How does a protein grip a surface crowded with positive charge? This site mixes arginines and lysines with nonpolar side chains on its helices, and a loop runs alongside. Covering the nonpolar parts releases water, but every charge covered with them needs a new partner. Our target is a DUF2384 domain-containing protein from an Actinomycetes bacterium, and our binder is a nanobody.

The target sequence: MVRKGQVVSARTAAAVSKAALRASEYLGLKQKEFAQIVGVSPTKVSHLWAADYQLNSSIKSERENSILFIRLFKSLDAVLSDKEAARVWLRGENTALGDSPFNLIQSIEGLVHVVNYLESQQRQMDQ

The starting nanobody: QVQLVESGGGLVQPGRSLRLSCAASGYISSLILMAWYRQAPGKQRELVASILLFGIIEYADSVKGRFTISRDNGKNTVYLQMNSLKPEDTAVYYCNVDFSSYWGQGTQVTVSS

Here is the predicted structure of the unmutated complex.
Amino acid sequence: MVRKGQVVSARTAAAVSKAALRASEYLGLKQKEFAQIVGVSPTKVSHLWAADYQLNSSIKSERENSILFIRLFKSLDAVLSDKEAARVWLRGENTALGDSPFNLIQSIEGLVHVVNYLESQQRQMDQ
Amino acid sequence: QVQLVESGGGLVQPGRSLRLSCAASGYISSLILMAWYRQAPGKQRELVASILLFGIIEYADSVKGRFTISRDNGKNTVYLQMNSLKPEDTAVYYCNVDFSSYWGQGTQVTVSS
């Protein structure tokens, strides 16, 4: 059975957008920085800020990047448990990663890399 | 691969309550979004409720005020408390996580006199 995903996905996509925006605010990102990381066009940036945004399933890259960014936040918060430490870590040079996490997450490849790194660190802490 | 097991369905009279559970296992460390969908005979699958981090919850208009979604991150489990059930709620209920293309078998809810 072919599913219509349009209405259901739009509601879910809006929820993902809200979570990603809250994570970006927690991490101290400027609107343009957040937009670059998740692949949102400049014309959508003010709509995201005003909660007028609609990231939906028809823009698969925005949804996927937003979920990866939320994963980054979740793992980083679990590892550091401190807002200011997380903000400093994001922009600081990281020898294990070979660059600052902020620079790395400007591309999808770097975003995945940083997420994997943080989730690995979280798993080590749980041992 | 993620595995999803829904439970808690049944046959109930209108006005009664049911509580659905969905346990996620396998590769599930992310579990950012957890959601309930339903599919009635001859209808398309539709979102019922979703829950994300930061306490962000969405409900279909038809269930607002009657259904409550919640999650237990320690057990990788999402719940759907369904109160004031109506015949229109009759469907197979499915859970989903992180927009996965994988679906479980679902759990049947039948609301009938």

Numbering runs sequentially along each chain, without an antibody scheme. All structures and outcomes here come from computation, and none from experiment. Each mutant is built on, and compared with, the best design so far, the incumbent.

We begin in the binder's CDR3 with F99Y. Phe99 nestles among the target's Thr12, Val16, Arg63 and Ile67. In this mutant, predicted recognition of the target is poorer, and no reliable pose emerges. The added hydroxyl may be hard to bury in such nonpolar surroundings.

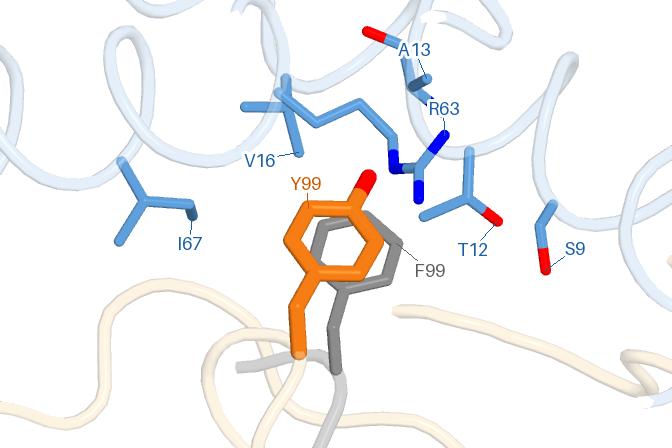
F99Y near the target's Thr12, Val16, Arg63 and Ile67, with the old side chain gray, the new one orange and target residues blue. Each close-up shows one of several predicted models, with close polar atoms joined by dashes; the discussion ignores those that don't recur across predictions.

Now L53F in CDR2, where the leucine lies against the target's Ile70 and Lys74. Once it is in the sequence, affinity is predicted to be higher, so we carry it forward. The ring rests on Lys74 and the pose shifts. The binder's Ser29 and Ser50 gain hydrogen bonds to Arg71 and Thr12, while Ser30 and Phe54 lose backbone ones. The benefit may come from this reseating as much as from the ring.

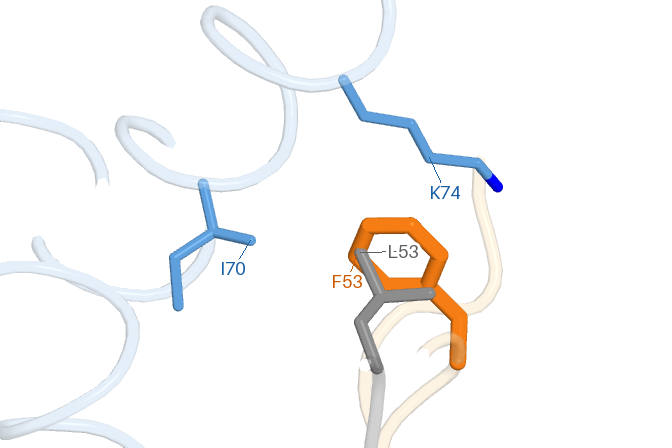
L53F beside the target's Ile70 and Lys74, with the old binder laid onto the new pose.

E58D shortens a CDR2 side chain that leans on the target's Arg11. It would seem to leave predicted affinity lower. Asp58 still touches Arg11 and hydrogen-bonds to Ser9 and Thr12, but the binder's Ser29 loses its bond and Ser50 its packing, which perhaps outweighs the gains.

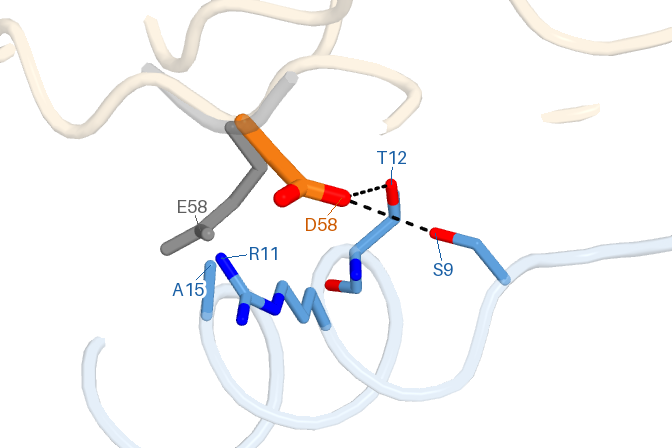
E58D with the target's Ser9, Arg11 and Thr12.

Next, S30Q, L33Q, E58M and F99W come together. The old residues touch, respectively, the target's Arg71, the Thr12 and Val16 pair, Arg11, and the hollow between Val8 and Ile67. Computed engagement is greatly reduced, with no dependable pose. Polar glutamine or bulky tryptophan could disturb the nonpolar contacts, but we cannot apportion blame.

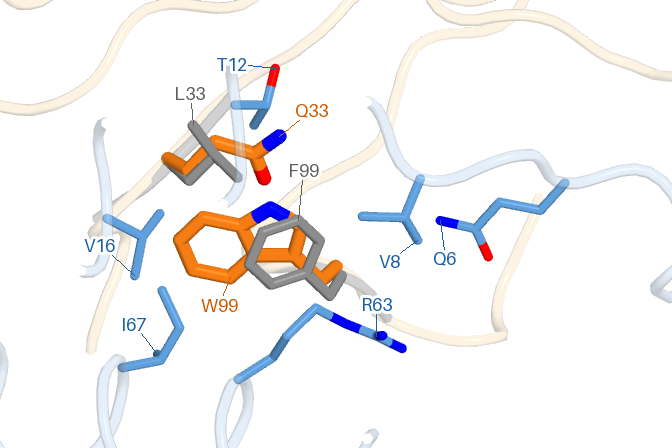
F99W and L33Q near the target's Thr12, Val16 and Ile67, laid onto the earlier pose.

E58Y puts a ring in place of the glutamate beside the target's Arg11. With it, the binder's modelled hold loosens. Tyr58 touches Arg11 too, but the salt bridge from the binder's Asp61 to that arginine disappears, suggesting that the ring unsettles its neighbours.

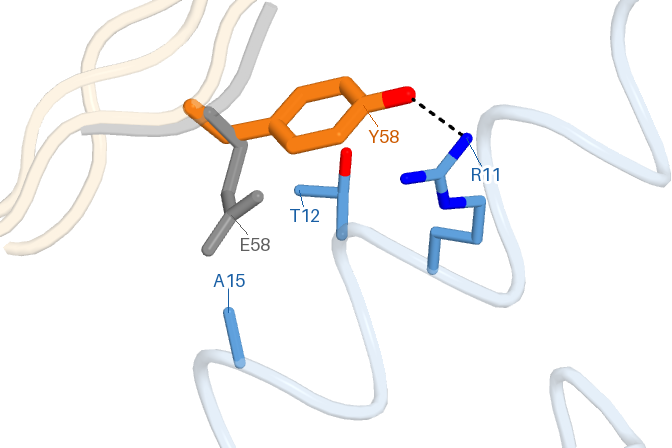
E58Y with the target's Arg11, Thr12 and Ala15.

Consider D98Y, at a CDR3 aspartate that contacts the target's Ile67. Predicted binding trails far behind the incumbent's, and the complex cannot be placed with confidence. There may be no room for a ring here.

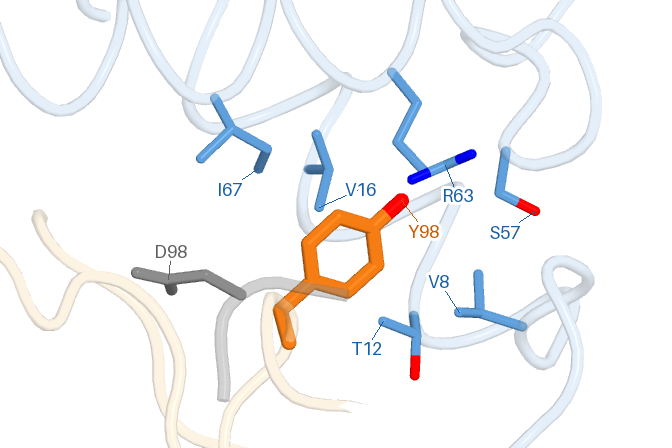
D98Y near the target's Val16, Arg63 and Ile67.

Another mutant combines L31A, L33R, I56F and E58D. On the target, Leu31 grazes Lys74, Leu33 covers Thr12 and Val16, Ile56 brushes Ala15 and Arg22, and Glu58 meets Arg11. Predicted recognition is poorer. In a shifted pose, Phe56 lies over Arg11, Thr12 and Ala15, and Asp58 forms a salt bridge with Arg11, but Arg33 only skims Val7. Losing the leucine's contacts may be costly, though E58D is also unfavorable alone.

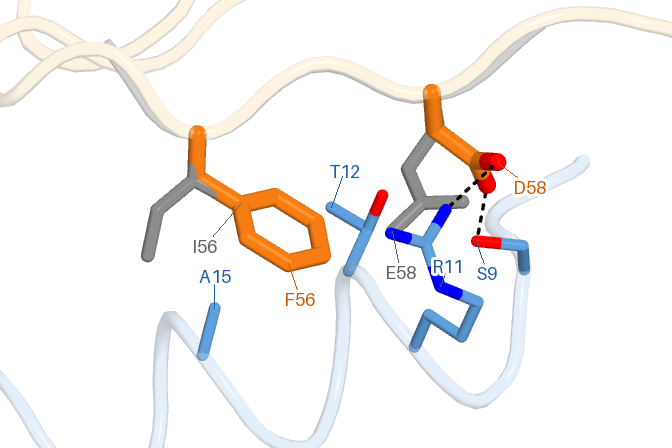
E58D and I56F with the target's Ser9, Arg11, Thr12 and Ala15, the old binder laid onto the new pose.

F99N replaces the ring lodged among the target's Val8, Thr12, Val16, Arg63 and Ile67. Once it is made, expected affinity is much lower, and no credible pose remains. A small amide probably cannot fill this hollow; like tyrosine, it also brings polarity.

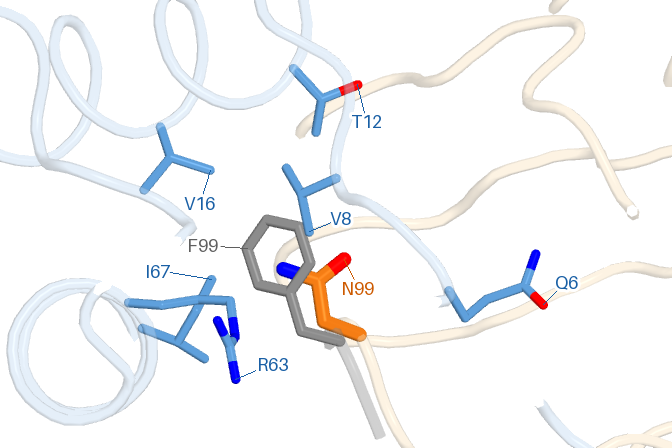
F99N near the target's Val8, Thr12, Val16, Arg63 and Ile67.

In CDR1, S30D adds a charge where serine touches the target's Arg71. It would seem to leave predicted affinity about where it was, and the incumbent stays. Asp30 pairs with Lys74 and the binder's Asp98 with Arg71, while Ser29 trades its bond to Arg71 for one to Glu119. These salt bridges may only repay the cost of displacing water.

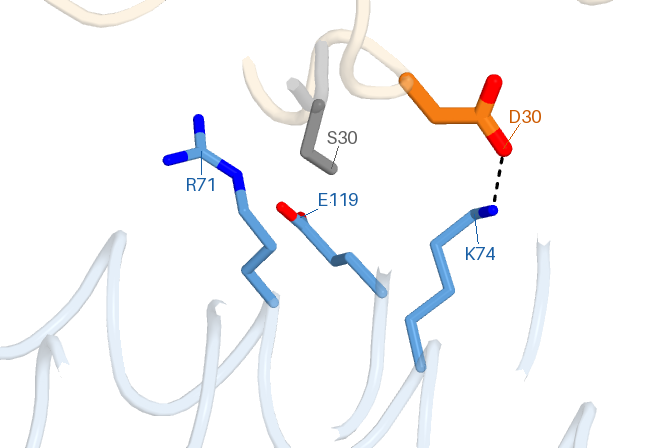
S30D with the target's Arg71, Lys74 and Glu119.

L52S changes a CDR2 leucine that sits on the target's Ala15. The computed effect is a large drop in engagement, without a trustworthy pose. Serine is presumably too small and polar to cover this nonpolar stretch of helix.

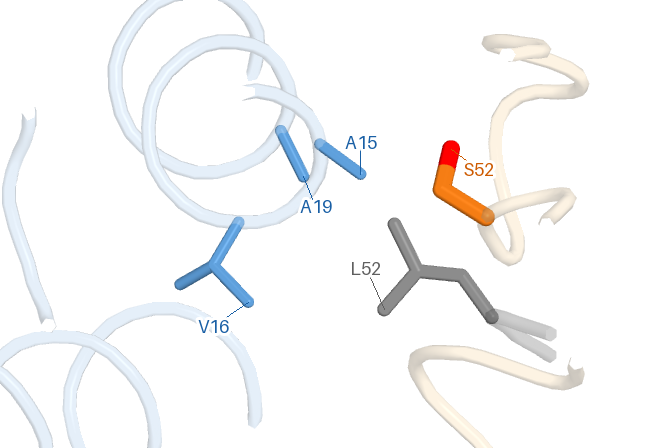
L52S near the target's Ala15, Val16 and Ala19.

Now take Y27E, L33P, S50L and S100Y. Tyr27 just reaches the target's Arg123, Leu33 covers Thr12 and Val16, Ser50 hydrogen-bonds to Thr12, and Ser100 has no lasting partner. The predicted hold loosens sharply, and the pose is uncertain. Proline could distort the backbone and leucine cannot make serine's hydrogen bond, but neither effect is isolated.

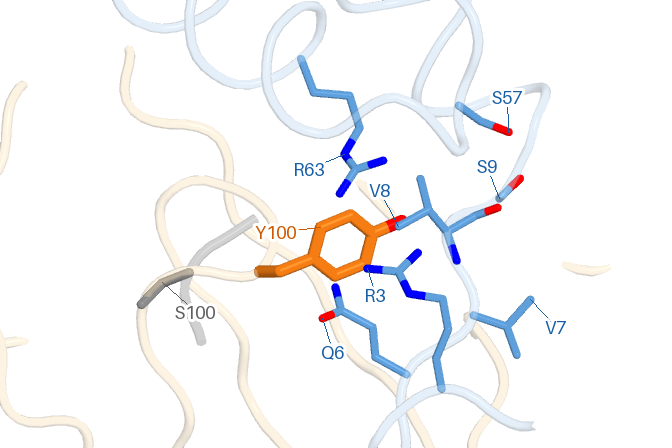
S100Y near the target's Gln6, Val7, Val8 and Arg63, laid onto the earlier pose.

S50R alters only that serine, hydrogen-bonded to the target's Thr12. Modelled binding falls far short of the incumbent's, and no convincing pose appears. A long cation is probably awkward in close quarters on an already positive surface.

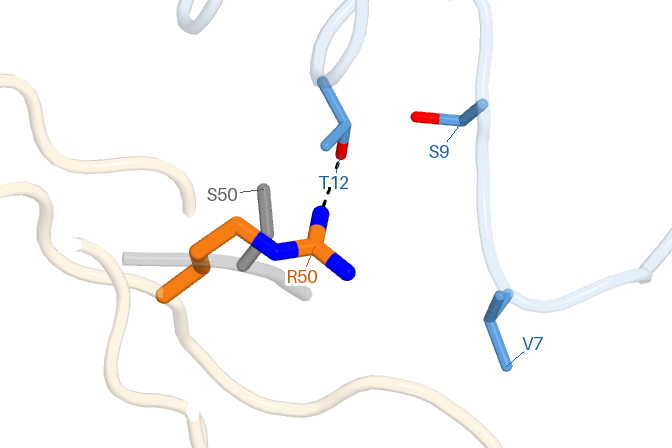
S50R near the target's Val7, Ser9 and Thr12.

S30Y returns us to the serine against the target's Arg71. Predicted recognition is much poorer, with the placement unresolved. Since aspartate is tolerated, bulk is the likelier trouble.

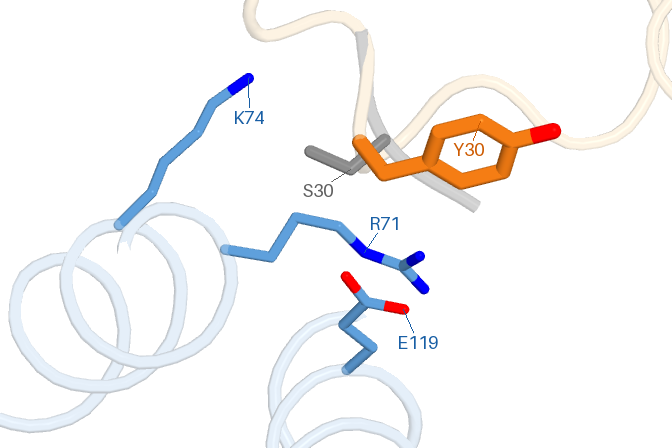
S30Y near the target's Arg71, Lys74 and Glu119.

L33A trims the CDR1 leucine covering the target's Thr12 and Val16. Once it is in place, affinity is expected to be lower, and the pose becomes unreliable. A methyl group likely leaves a gap over the helix.

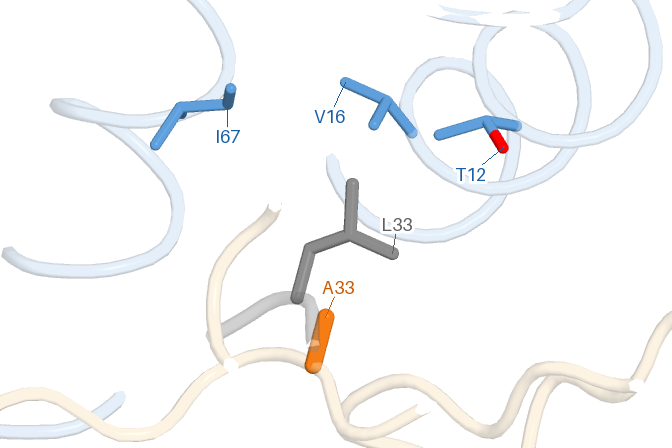
L33A near the target's Thr12, Val16 and Ile67.

D98N turns the aspartate beside the target's Ile67 into an amide. It would seem to leave predicted affinity higher, and this mutant becomes the incumbent. Asn98 keeps the contact. Elsewhere, the binder's Glu58 gains a salt bridge to Arg11 and Tyr27 settles on Arg123, although Ser29 loses its bond to Arg71. A neutral group of the same size is plausibly easier to bury against isoleucine.

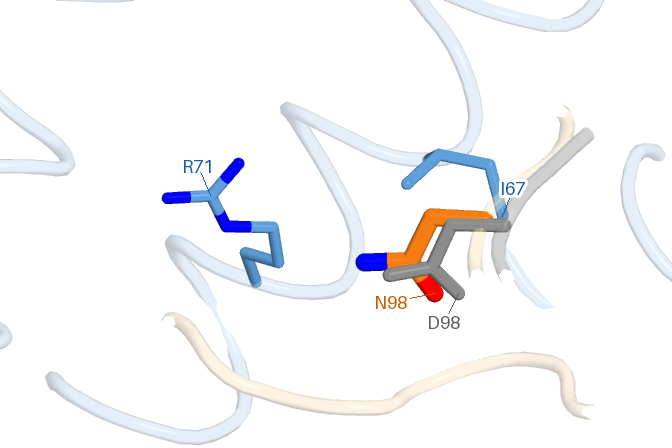
D98N with the target's Ile67 and Arg71.

L52I moves the branch point of the leucine on the target's Ala15. Computed engagement is greatly reduced. Yet Ile52 reaches Val16 and Ala19 as well, so its own contacts do not explain the drop. The binder does lose the Ser50 hydrogen bond and the Glu58 salt bridge, which may matter in this setting.

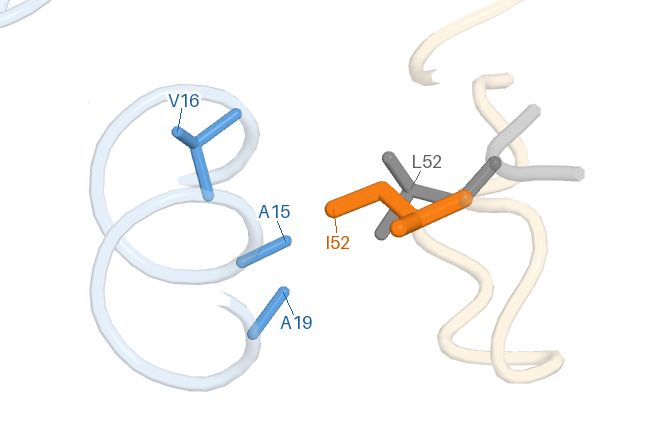
L52I with the target's Ala15, Val16 and Ala19.

Here are S29N, S30E, I32F and E58I together. Both serines lightly touch the target's Arg71 and Glu119, Ile32 lies on Ile67, Ile70 and Arg71, and Glu58 pairs with Arg11. The modelled hold loosens greatly, leaving no well-defined pose. Crowding in CDR1 and the removed acid are both possible causes.

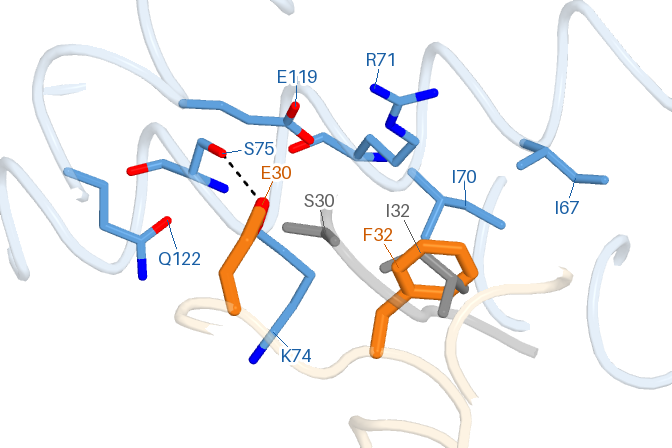
I32F and S30E near the target's Ile67, Ile70, Arg71 and Glu119.

N98F swaps the amide touching the target's Ile67 for a ring. Predicted binding lags far behind the incumbent's, and the pose is in doubt. Together with the tyrosine result, this suggests a size limit, even beside a nonpolar partner.

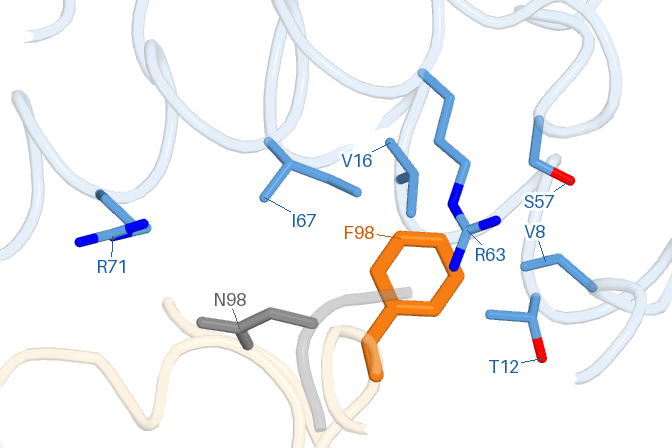
N98F near the target's Val16, Arg63 and Ile67.

Now S29Y, L52I, F54Y and S101E. Ser29 grazes the target's Arg71 and Glu119, Leu52 sits on Ala15, Phe54 on Ala19, and Ser101 has no regular partner. Predicted recognition is better, and all four mutations are kept.

The pose shifts. Tyr29 stretches along the target's Glu119, Gln122, Arg123 and Asp126, hydrogen-bonding to Asp126 and, through a backbone bond, to Lys74. Glu101 forms salt bridges with Arg3 and Lys60, and its backbone pairs with that of Lys4 and Gly5. Ile52 again spans Ala15, Val16 and Ala19, while Tyr54 makes no persistent contact. The Ser50 bond and Glu58 bridge are lost again, so the new contacts at the two edges may compensate, though no single mutation can be credited.

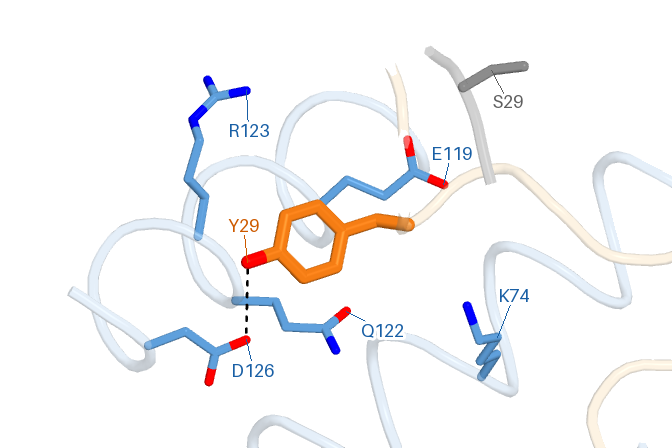
S29Y with the target's Lys74, Glu119, Gln122, Arg123 and Asp126, the old binder laid onto the new pose.

This is our best design overall, carrying S29Y, L52I, L53F, F54Y, D98N and S101E. Its interface is modelled with confidence, and it is predicted to bind far better than the starting nanobody.

Its sequence: QVQLVESGGGLVQPGRSLRLSCAASGYIYSLILMAWYRQAPGKQRELVASIIFYGIIEYADSVKGRFTISRDNGKNTVYLQMNSLKPEDTAVYYCNVNFSEYWGQGTQVTVSS

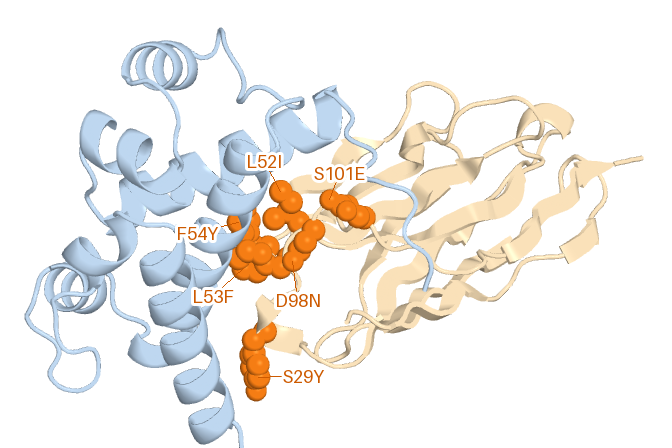
The final complex, with the target pale blue, the binder pale orange and side chains that differ from the start as orange spheres.

So what does this target want? The predictions favor a closely fitted nonpolar centre: binder Phe99 in the hollow between the target's Val8 and Ile67, Leu33 on Val16, Ile32 by Ile70, and Phe53 against Lys74. Binder position 52 seems to need an aliphatic side chain over Ala15, with isoleucine favored only alongside other changes. Position 98 prefers a compact neutral amide, positions 30 and 50 do well staying small, and glutamate at 58 outperforms aspartate or tyrosine beside the target's Arg11.

At the edges, the favored combination places binder Tyr29 along the target's C-terminal helix and Glu101 against its basic N-terminal loop, where framework Tyr37 and Trp103 also bond to the target's backbone. The predictions argue against rings at binder positions 30 and 98, arginine at 50, added polarity at 99, and shrinking 33 or 52. On this positive surface, they reward an acid only in certain places, and appear to care most about fit.